# A minibinder against an NTF2 family protein

Target, a nuclear transport factor 2 family protein from Alphaproteobacteria: MLRAAAISALLAISSAHAGDKTNDAIAAAVFDYFDGQGERSAERLNRAFSAEHARMIGVLKDDGETVVRTWEMEDTIANWSKGDPITDERTGKIVSMNVVDDRLAVVLFDSNGRFLDALTLAKVGEDWKIMSKVFIVQE

Starting binder, 67 residues: MKKLIYKDLTPKEIKEIVRDGQDMGASKEEVLKAIEKAKGSSLGKVEMTRKEIVQHIVNQILKERKK

Structure prediction before any mutation:
Amino acid sequence: MLRAAAISALLAISSAHAGDKTNDAIAAAVFDYFDGQGERSAERLNRAFSAEHARMIGVLKDDGETVVRTWEMEDTIANWSKGDPITDERTGKIVSMNVVDDRLAVVLFDSNGRFLDALTLAKVGEDWKIMSKVFIVQE
Amino acid sequence: MKKLIYKDLTPKEIKEIVRDGQDMGASKEEVLKAIEKAKGSSLGKVEMTRKEIVQHIVNQILKERKK
């Protein structure tokens, strides 16, 4: 009884702790992106994105018509890194996070109540990297 | 929803449009240039929401980059 209960409790604690660390690492990468934008930090942005491989895609409206726009992340990070840090309050919220095999994640992210991002992340070596950002402008 | 007019944009509204355009990957200079161009266009007195303005500006910037 006691030995079986102790083993079960240890495994449950170990499993829960491991899952928490993965989620925290993914969230850290997401907030390196979000806070990197606000800070104008190329270092945080390059830590968050796999800049060489990642794409940003916006699904926008042009005179009532849906249009799809694509950015290269190296150029986008360069533009995000220009100018003074943003001093206005910024609020980012993870709406949902799904993780598969500690290798792949999808995060829905609410940026300042103005944009909704679908972020795809992958583990590259020991680091979680954003491989794509697809976004819409919130209504 | 609040409607804005390019020719009547206040400094605060311009700041918010620049911020949103930069969040979408444009530079501050590109956004400011696109605002000035739109003021002189047929859109200069058309009522638009801020979100419509920002998307119009980014679309125009991306078109200019492809020239």

The target's site combines hydrophobic side chains (Leu60, Trp71, Phe115, Phe135, Val137) with charged ones (Asp62, Arg69, Asp88, Arg90, Arg114, Glu139). The binder meets it with helix 1, the following loop and helix 3. All structures are predicted, and every effect comes from comparing computed interfaces, not from measurement.

Each mutant is built on the reference, the best design up to that point. Swapped residues are always the binder's.

## Helices 1 and 3 at the site

Mutant 1 swaps Gln22 to Leu and Lys51 to Arg. Gln22 hydrogen-bonds to target Arg40 and Trp80, while Lys51 lies along target Val137, Gln138 and Glu139. The mutant is predicted to bind far less tightly than the reference and has no reliable placement. Leucine's side chain cannot hydrogen-bond, which may matter, but either swap could be responsible.

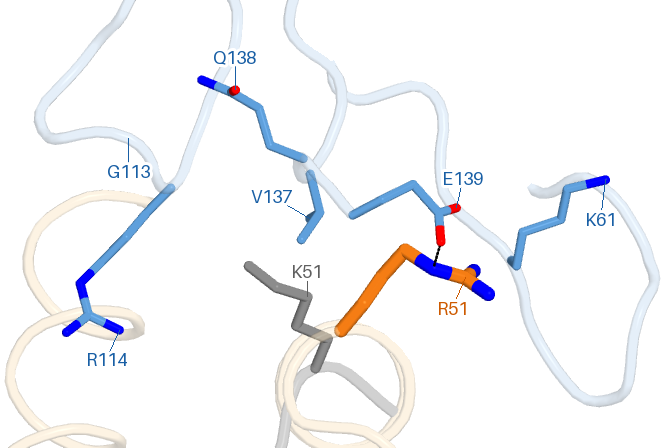
Lys51 to Arg near target Val137, Gln138 and Glu139, with the old side chain gray, the new one orange and target residues blue. Throughout, dashed lines are the polar contacts of just the one model drawn; the text goes by what most predictions agree on, which may be fewer bonds.

Mutant 2 swaps Asp23 to Asn and Leu62 to Tyr. Asp23 pairs with target Arg114, touches Phe115 and makes backbone hydrogen bonds with Gln37 and Trp80. Leu62 rests against target Arg69 and Trp71. Carrying these swaps, the binder is expected to attach less firmly. Tyr62 adds a hydrogen bond to the target's Thr70 backbone, but neutral Asn23 gives up the salt bridge, plausibly the greater cost.

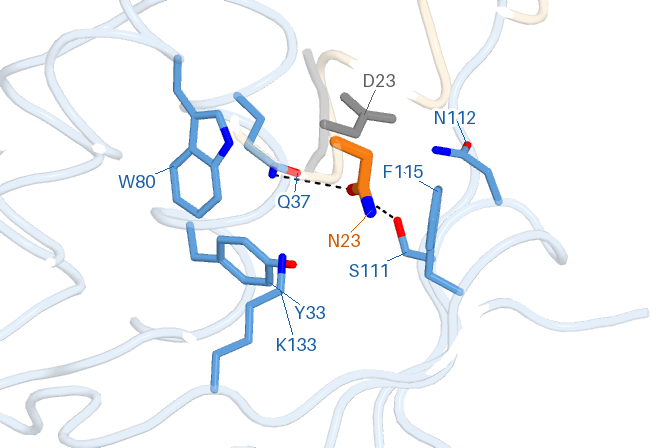
Asp23 to Asn among target Gln37, Trp80, Phe115 and Lys133.

Mutant 3 swaps Asp20 to Gln, Gln55 to Trp and Val58 to Leu. Asp20 forms a salt bridge with target Arg114, Gln55 contacts target Val137 and the Lys61 backbone, and Val58 touches target Trp71. Of the two designs, the reference is by far the better predicted binder. The mutant's position is uncertain, perhaps because two larger side chains crowd helix 3 away from the target.

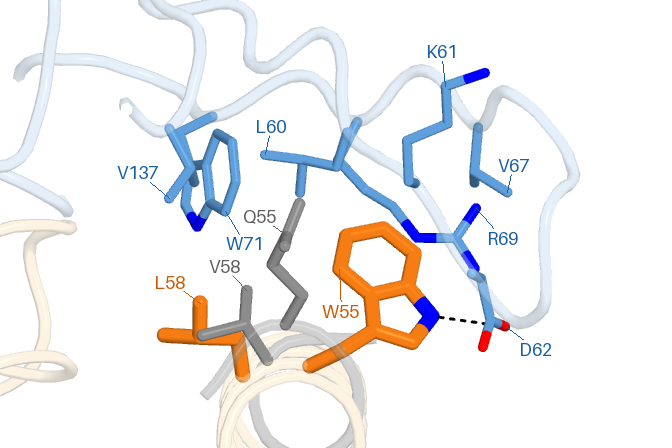
Gln55 to Trp and Val58 to Leu beside target Leu60, Lys61, Trp71 and Val137.

## Around target Arg114

Mutant 4 swaps Asp23 to Gly, Arg50 to Lys and Gln55 to Met. Asp23 and Gln55 both hydrogen-bond to the target, and Arg50 sits near the like charge of target Arg114. With these swaps, the reference is predicted to remain much the better binder. No trustworthy complex emerges. Removing two polar anchors, and putting flexible glycine in a helix, could account for that.

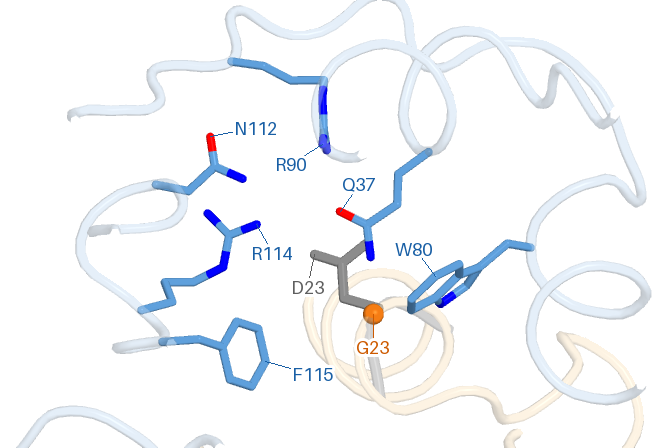
Asp23 to Gly, overlaid on the reference pose, near target Gln37, Trp80, Arg114 and Phe115.

Mutant 5 swaps Asp20 to Glu and Arg50 to Asn. Both original residues face target Arg114, one attracted to it and one repelled. The modelled complex is far weaker than the reference, with no well-defined arrangement. Charge does not explain this, since the acid is kept and the repulsion removed.

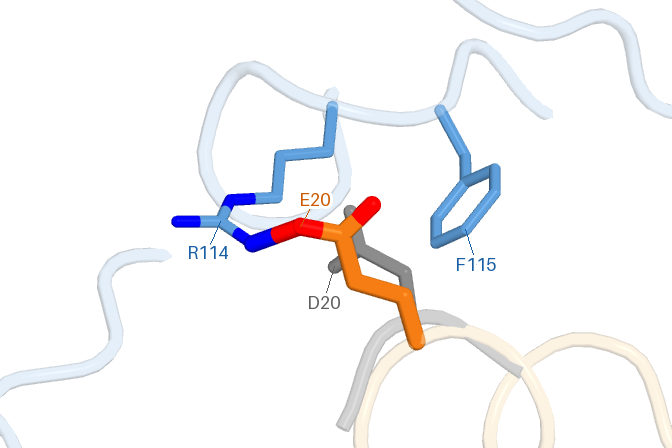
Asp20 to Glu beside target Arg114 and Phe115.

Mutant 6 swaps Arg19 to Lys, Asp20 to Leu and Ser27 to Asp. Arg19 and Asp20 contact target Arg114, and Ser27 grazes target Asn79. This binder is expected to attach much less firmly. It too cannot be placed with confidence, leaving no contacts to show which swap is responsible.

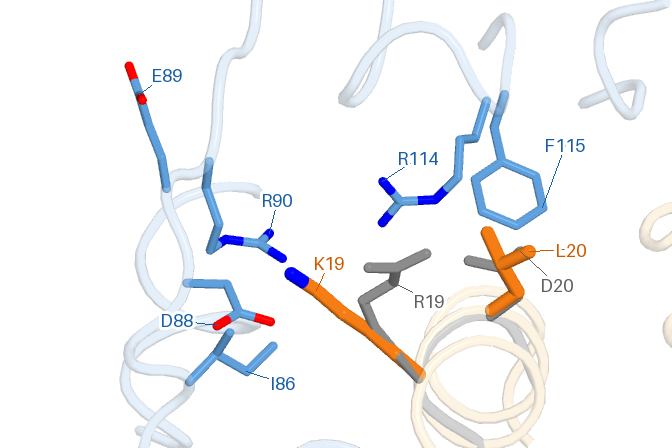
Arg19 to Lys and Asp20 to Leu, overlaid on the reference pose, near target Ile86, Asp88 and Arg114.

## The loop and target Trp71

Mutant 7 swaps Ser27 to Pro and Leu62 to Phe. Ser27 only brushes target Asn79, while Leu62 lies against target Arg69 and Trp71. The better predicted binder is the mutant, which becomes the reference. Pro27 settles against Asn79, Phe62 extends its contact to target Thr70, and binder Asp23 gains a salt bridge with target Arg90. A stiffer loop and a broader nonpolar surface may both help.

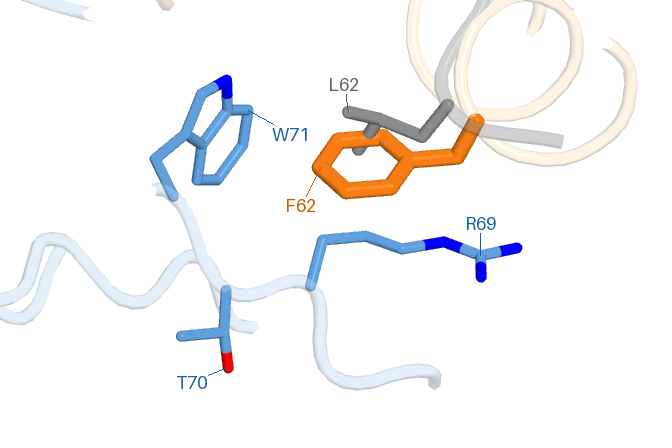
Leu62 to Phe against target Arg69, Thr70 and Trp71.

Mutant 8 swaps Glu16 to Asp, Ala26 to Met and Val31 to Ile. None of the three has a lasting contact with the target. The mutant is predicted to outperform the reference, and it takes over that role. Only Met26 gains a contact, reaching target Trp71, and methionine suits an aromatic face. Binder Arg19 also moves from target Arg114 to Ile86 and Asp88, trading repulsion for a salt bridge, while Asp23 loses its pairing with Arg114. The gain cannot be assigned to one swap.

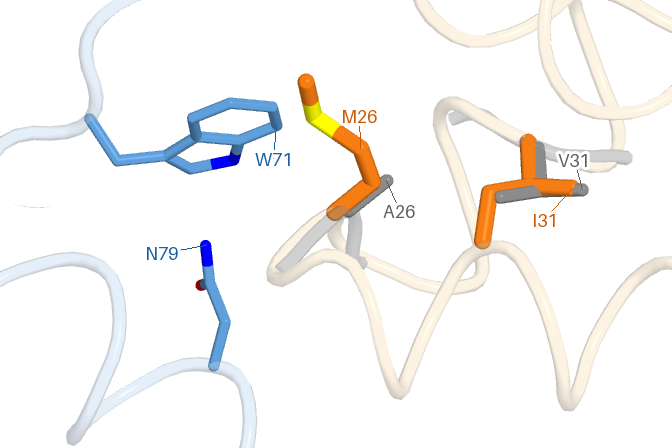
Ala26 to Met and Val31 to Ile, with target Trp71 and Asn79.

Mutant 9 swaps Val46 to Lys and Gln60 to Gly, neither of which holds a contact with the target. The complex is computed to be about as tight as the reference, which stays. The new residues also remain clear of the target, probably explaining the indifference.

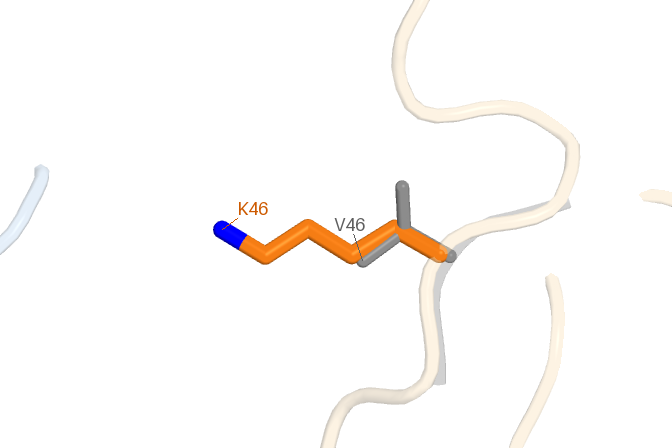
Val46 to Lys, with no target residue close enough to draw.

## The target's C-terminal edge

Mutant 10 swaps Arg50 to Ala and Gln55 to Lys. Arg50 leans on target Arg114, and Gln55 touches target Leu60 and Val137 while hydrogen-bonding to the Lys61 backbone. Carrying these swaps, the binder is predicted to attach far less firmly. Ala50 loses contact. Lys55 pairs with target Glu139 but abandons Leu60 and Lys61, suggesting that the new salt bridge is a poor substitute for glutamine's fit.

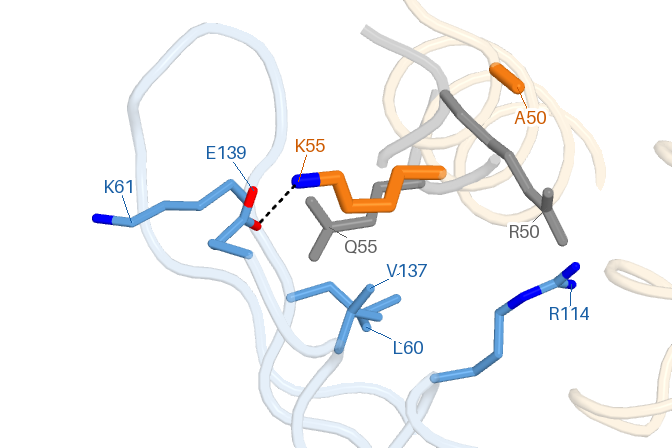
Gln55 to Lys and Arg50 to Ala near target Leu60, Lys61, Arg114, Val137 and Glu139.

Mutant 11 swaps Arg19 to Leu, Lys51 to Ala and Ile57 to Val. Arg19 touches target Ile86 and pairs with Asp88, Lys51 runs along target Val137 to Glu139, and Ile57 makes no regular contact. The mutant is the stronger predicted binder and becomes the reference. Leu19 keeps only Ile86, Ala51 keeps only Glu139, and Val57 stays clear. The reduced contacts do not explain the gain, though shedding two positive charges near target Arg114 may help.

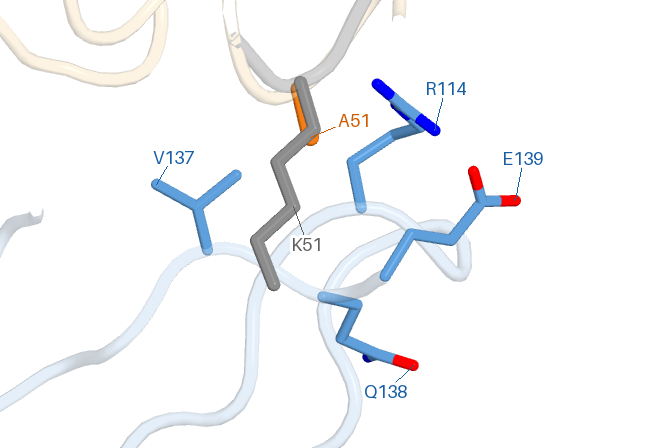
Lys51 to Ala near target Arg114, Val137, Gln138 and Glu139.

## The center and rim of the interface

Mutant 12 swaps Asp23 to Gln, Gly25 to Phe and Asn59 to Thr. Asp23 pairs with target Arg90, and Gly25 makes a backbone hydrogen bond with target Asn79. Asn59 hydrogen-bonds to target Arg69 and the Lys61 backbone. The reference is expected to remain the better binder by a wide margin. Phe25 reaches target Trp71, Asp75, Thr76 and Asn79, but the salt bridge and those hydrogen bonds disappear. Neighboring contacts from binder Met24 and Pro27 are lost too, so the ring may wedge the loop aside.

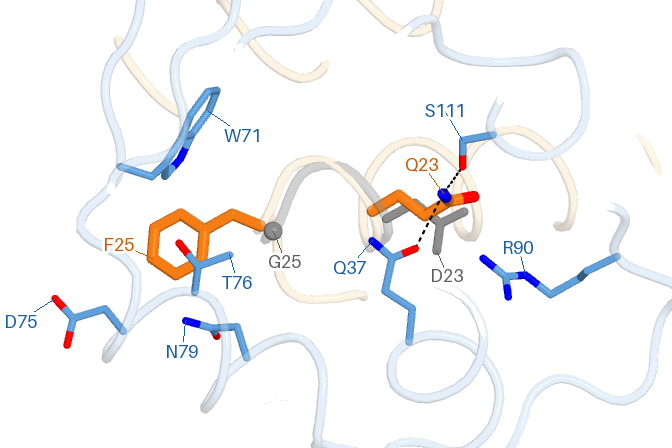
Asp23 to Gln and Gly25 to Phe among target Gln37, Trp71, Asn79 and Arg90.

Mutant 13 swaps Lys15 to Gln, Arg50 to Tyr and Ala51 to Tyr. The original residues contact target Asp88, Arg114 and Glu139, respectively. The modelled complex is less tight than the reference. Gln15 loses the salt bridge, Tyr50 hardly reaches Arg114, and Tyr51 covers target Val137 to Glu139. Extra bulk on this edge seems to bring no advantage, though the swaps are not separated.

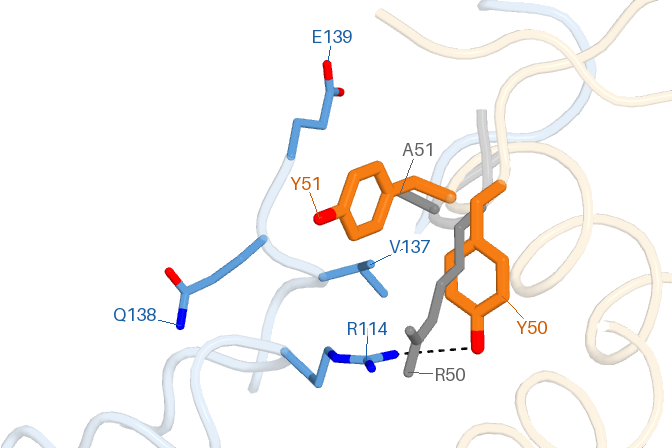
Ala51 to Tyr and Arg50 to Tyr beside target Arg114, Val137, Gln138 and Glu139.

Mutant 14 swaps Asn59 to Asp and Phe62 to Tyr. Asn59 bonds to target Lys61 and Arg69 and touches Asp62, while binder Phe62 spans target Arg69, Thr70 and Trp71. This binder is predicted to attach much less firmly. Asp59 gains a salt bridge with Arg69 but faces the like charge of Asp62 and loses the Lys61 bond. Tyr62 retains only Arg69. Repulsion and lost contact with Trp71 probably loosen helix 3.

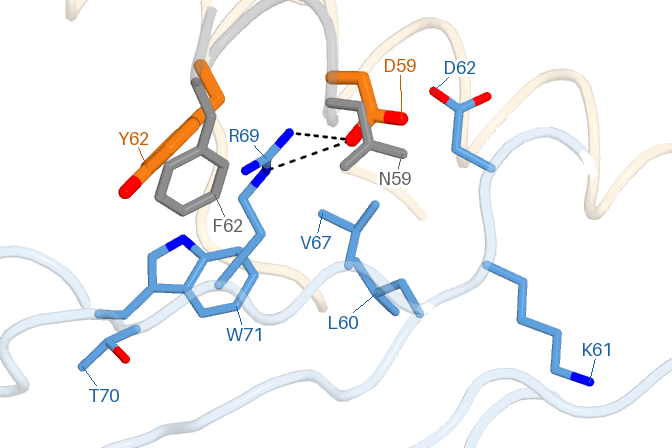
Asn59 to Asp and Phe62 to Tyr against target Lys61, Asp62, Arg69 and Trp71.

Mutant 15 swaps Asp20 to Leu, Met26 to Gln and Arg50 to Gln. Asp20 and Arg50 flank target Arg114, and Met26 rests on target Trp71. Neither design is clearly the better predicted binder, so the reference stays. Leu20 lies against target Arg114 and Phe115, Gln50 hydrogen-bonds to Arg114, and Gln26 only skims Trp71. Gains and losses may cancel, and the Asp20 salt bridge appears dispensable in this setting.

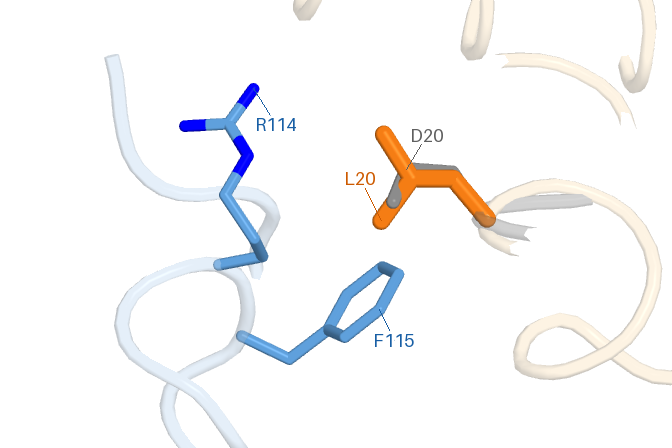
Asp20 to Leu beside target Arg114 and Phe115.

Mutant 16 swaps Leu19 to Val, Met24 to Phe and Arg50 to Gln. Leu19 touches target Ile86, Arg50 touches target Arg114, and Met24 nestles among target Leu60, Phe115, Phe135 and Val137. The reference is expected to stay far ahead. Val19 keeps its contact, Gln50 has none, and Phe24 adds side-chain contact with target Trp71. However, binder Lys15, Ala51 and Gln55 each lose a contact. Since Gln50 is tolerated in mutant 15, a rigid ring displacing the binder is a plausible cause.

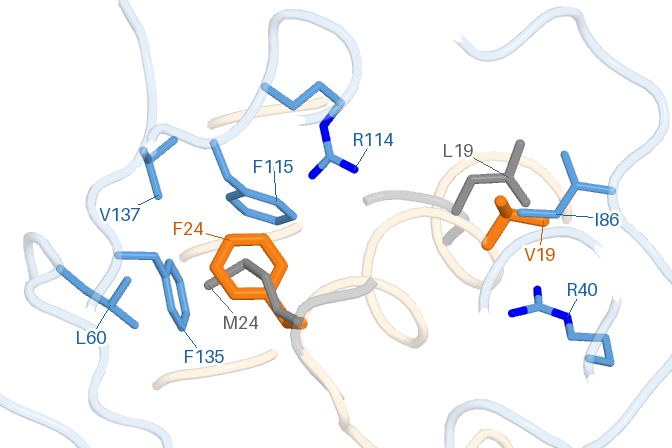
Met24 to Phe and Leu19 to Val near target Leu60, Ile86, Phe115, Phe135 and Val137.

Mutant 17 swaps Lys15 to Ala and Lys63 to Met. The lysines form salt bridges with target Asp88 and Asp62, respectively. The complex is computed to be about as tight as the reference, which is retained. Both bridges vanish and Met63 merely grazes target Arg69, suggesting that these outlying charge pairs contribute little.

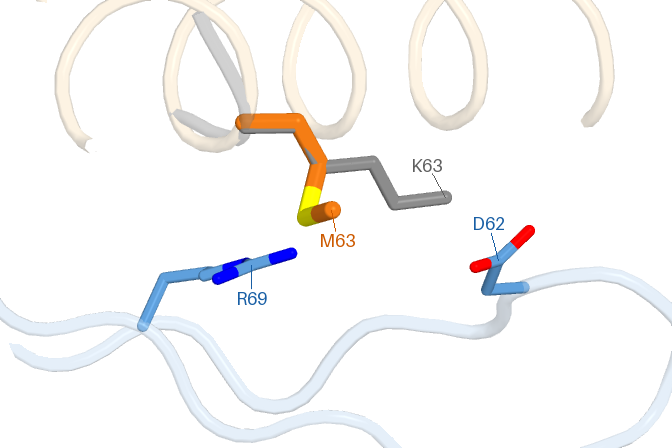
Lys63 to Met near target Asp62 and Arg69.

## The whole interface

The best design is mutant 11, which also carries the swaps of mutants 7 and 8: MKKLIYKDLTPKEIKDIVLDGQDMGMPKEEILKAIEKAKGSSLGKVEMTRAEIVQHVVNQIFKERKK

Its interface is modelled with confidence, and it is predicted to bind far better than the starting binder.

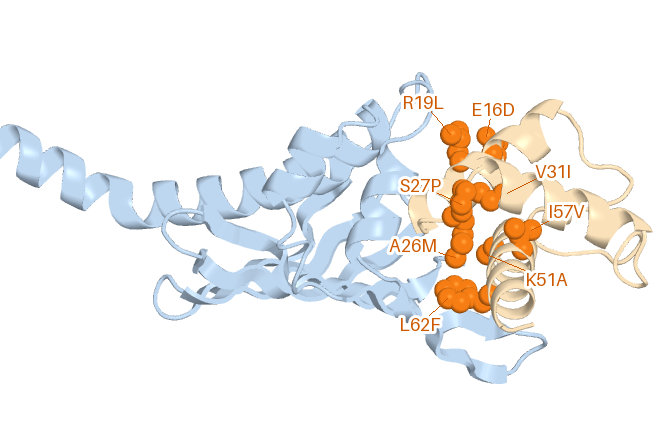
The final complex, with the target pale blue, the binder pale orange and side chains that differ from the start as orange spheres.

Every mutant combines swaps, so the preferences for single positions are inferences. The predictions favor a nonpolar center: flexible Met24 in the target's Leu60, Phe115, Phe135 and Val137 pocket, with Val58, Phe62 and perhaps Met26 around target Trp71. In the loop they favor small Gly25 and rigid Pro27 beside target Asn79.

Around that center, they favor an acid at binder position 23, near target Arg90, and neutral amides at 22, 55 and 59. These hydrogen-bond to target Arg40, the Lys61 backbone and Arg69. At the rim, leucine at 19 and alanine at 51 suffice, and the salt bridges from binder Lys15, Asp20 and Lys63 look optional.

The predictions argue against aromatic bulk at binder positions 24, 25, 51 and 55, tyrosine at 62, an acid at 59 beside target Asp62, and removing the charge at 23.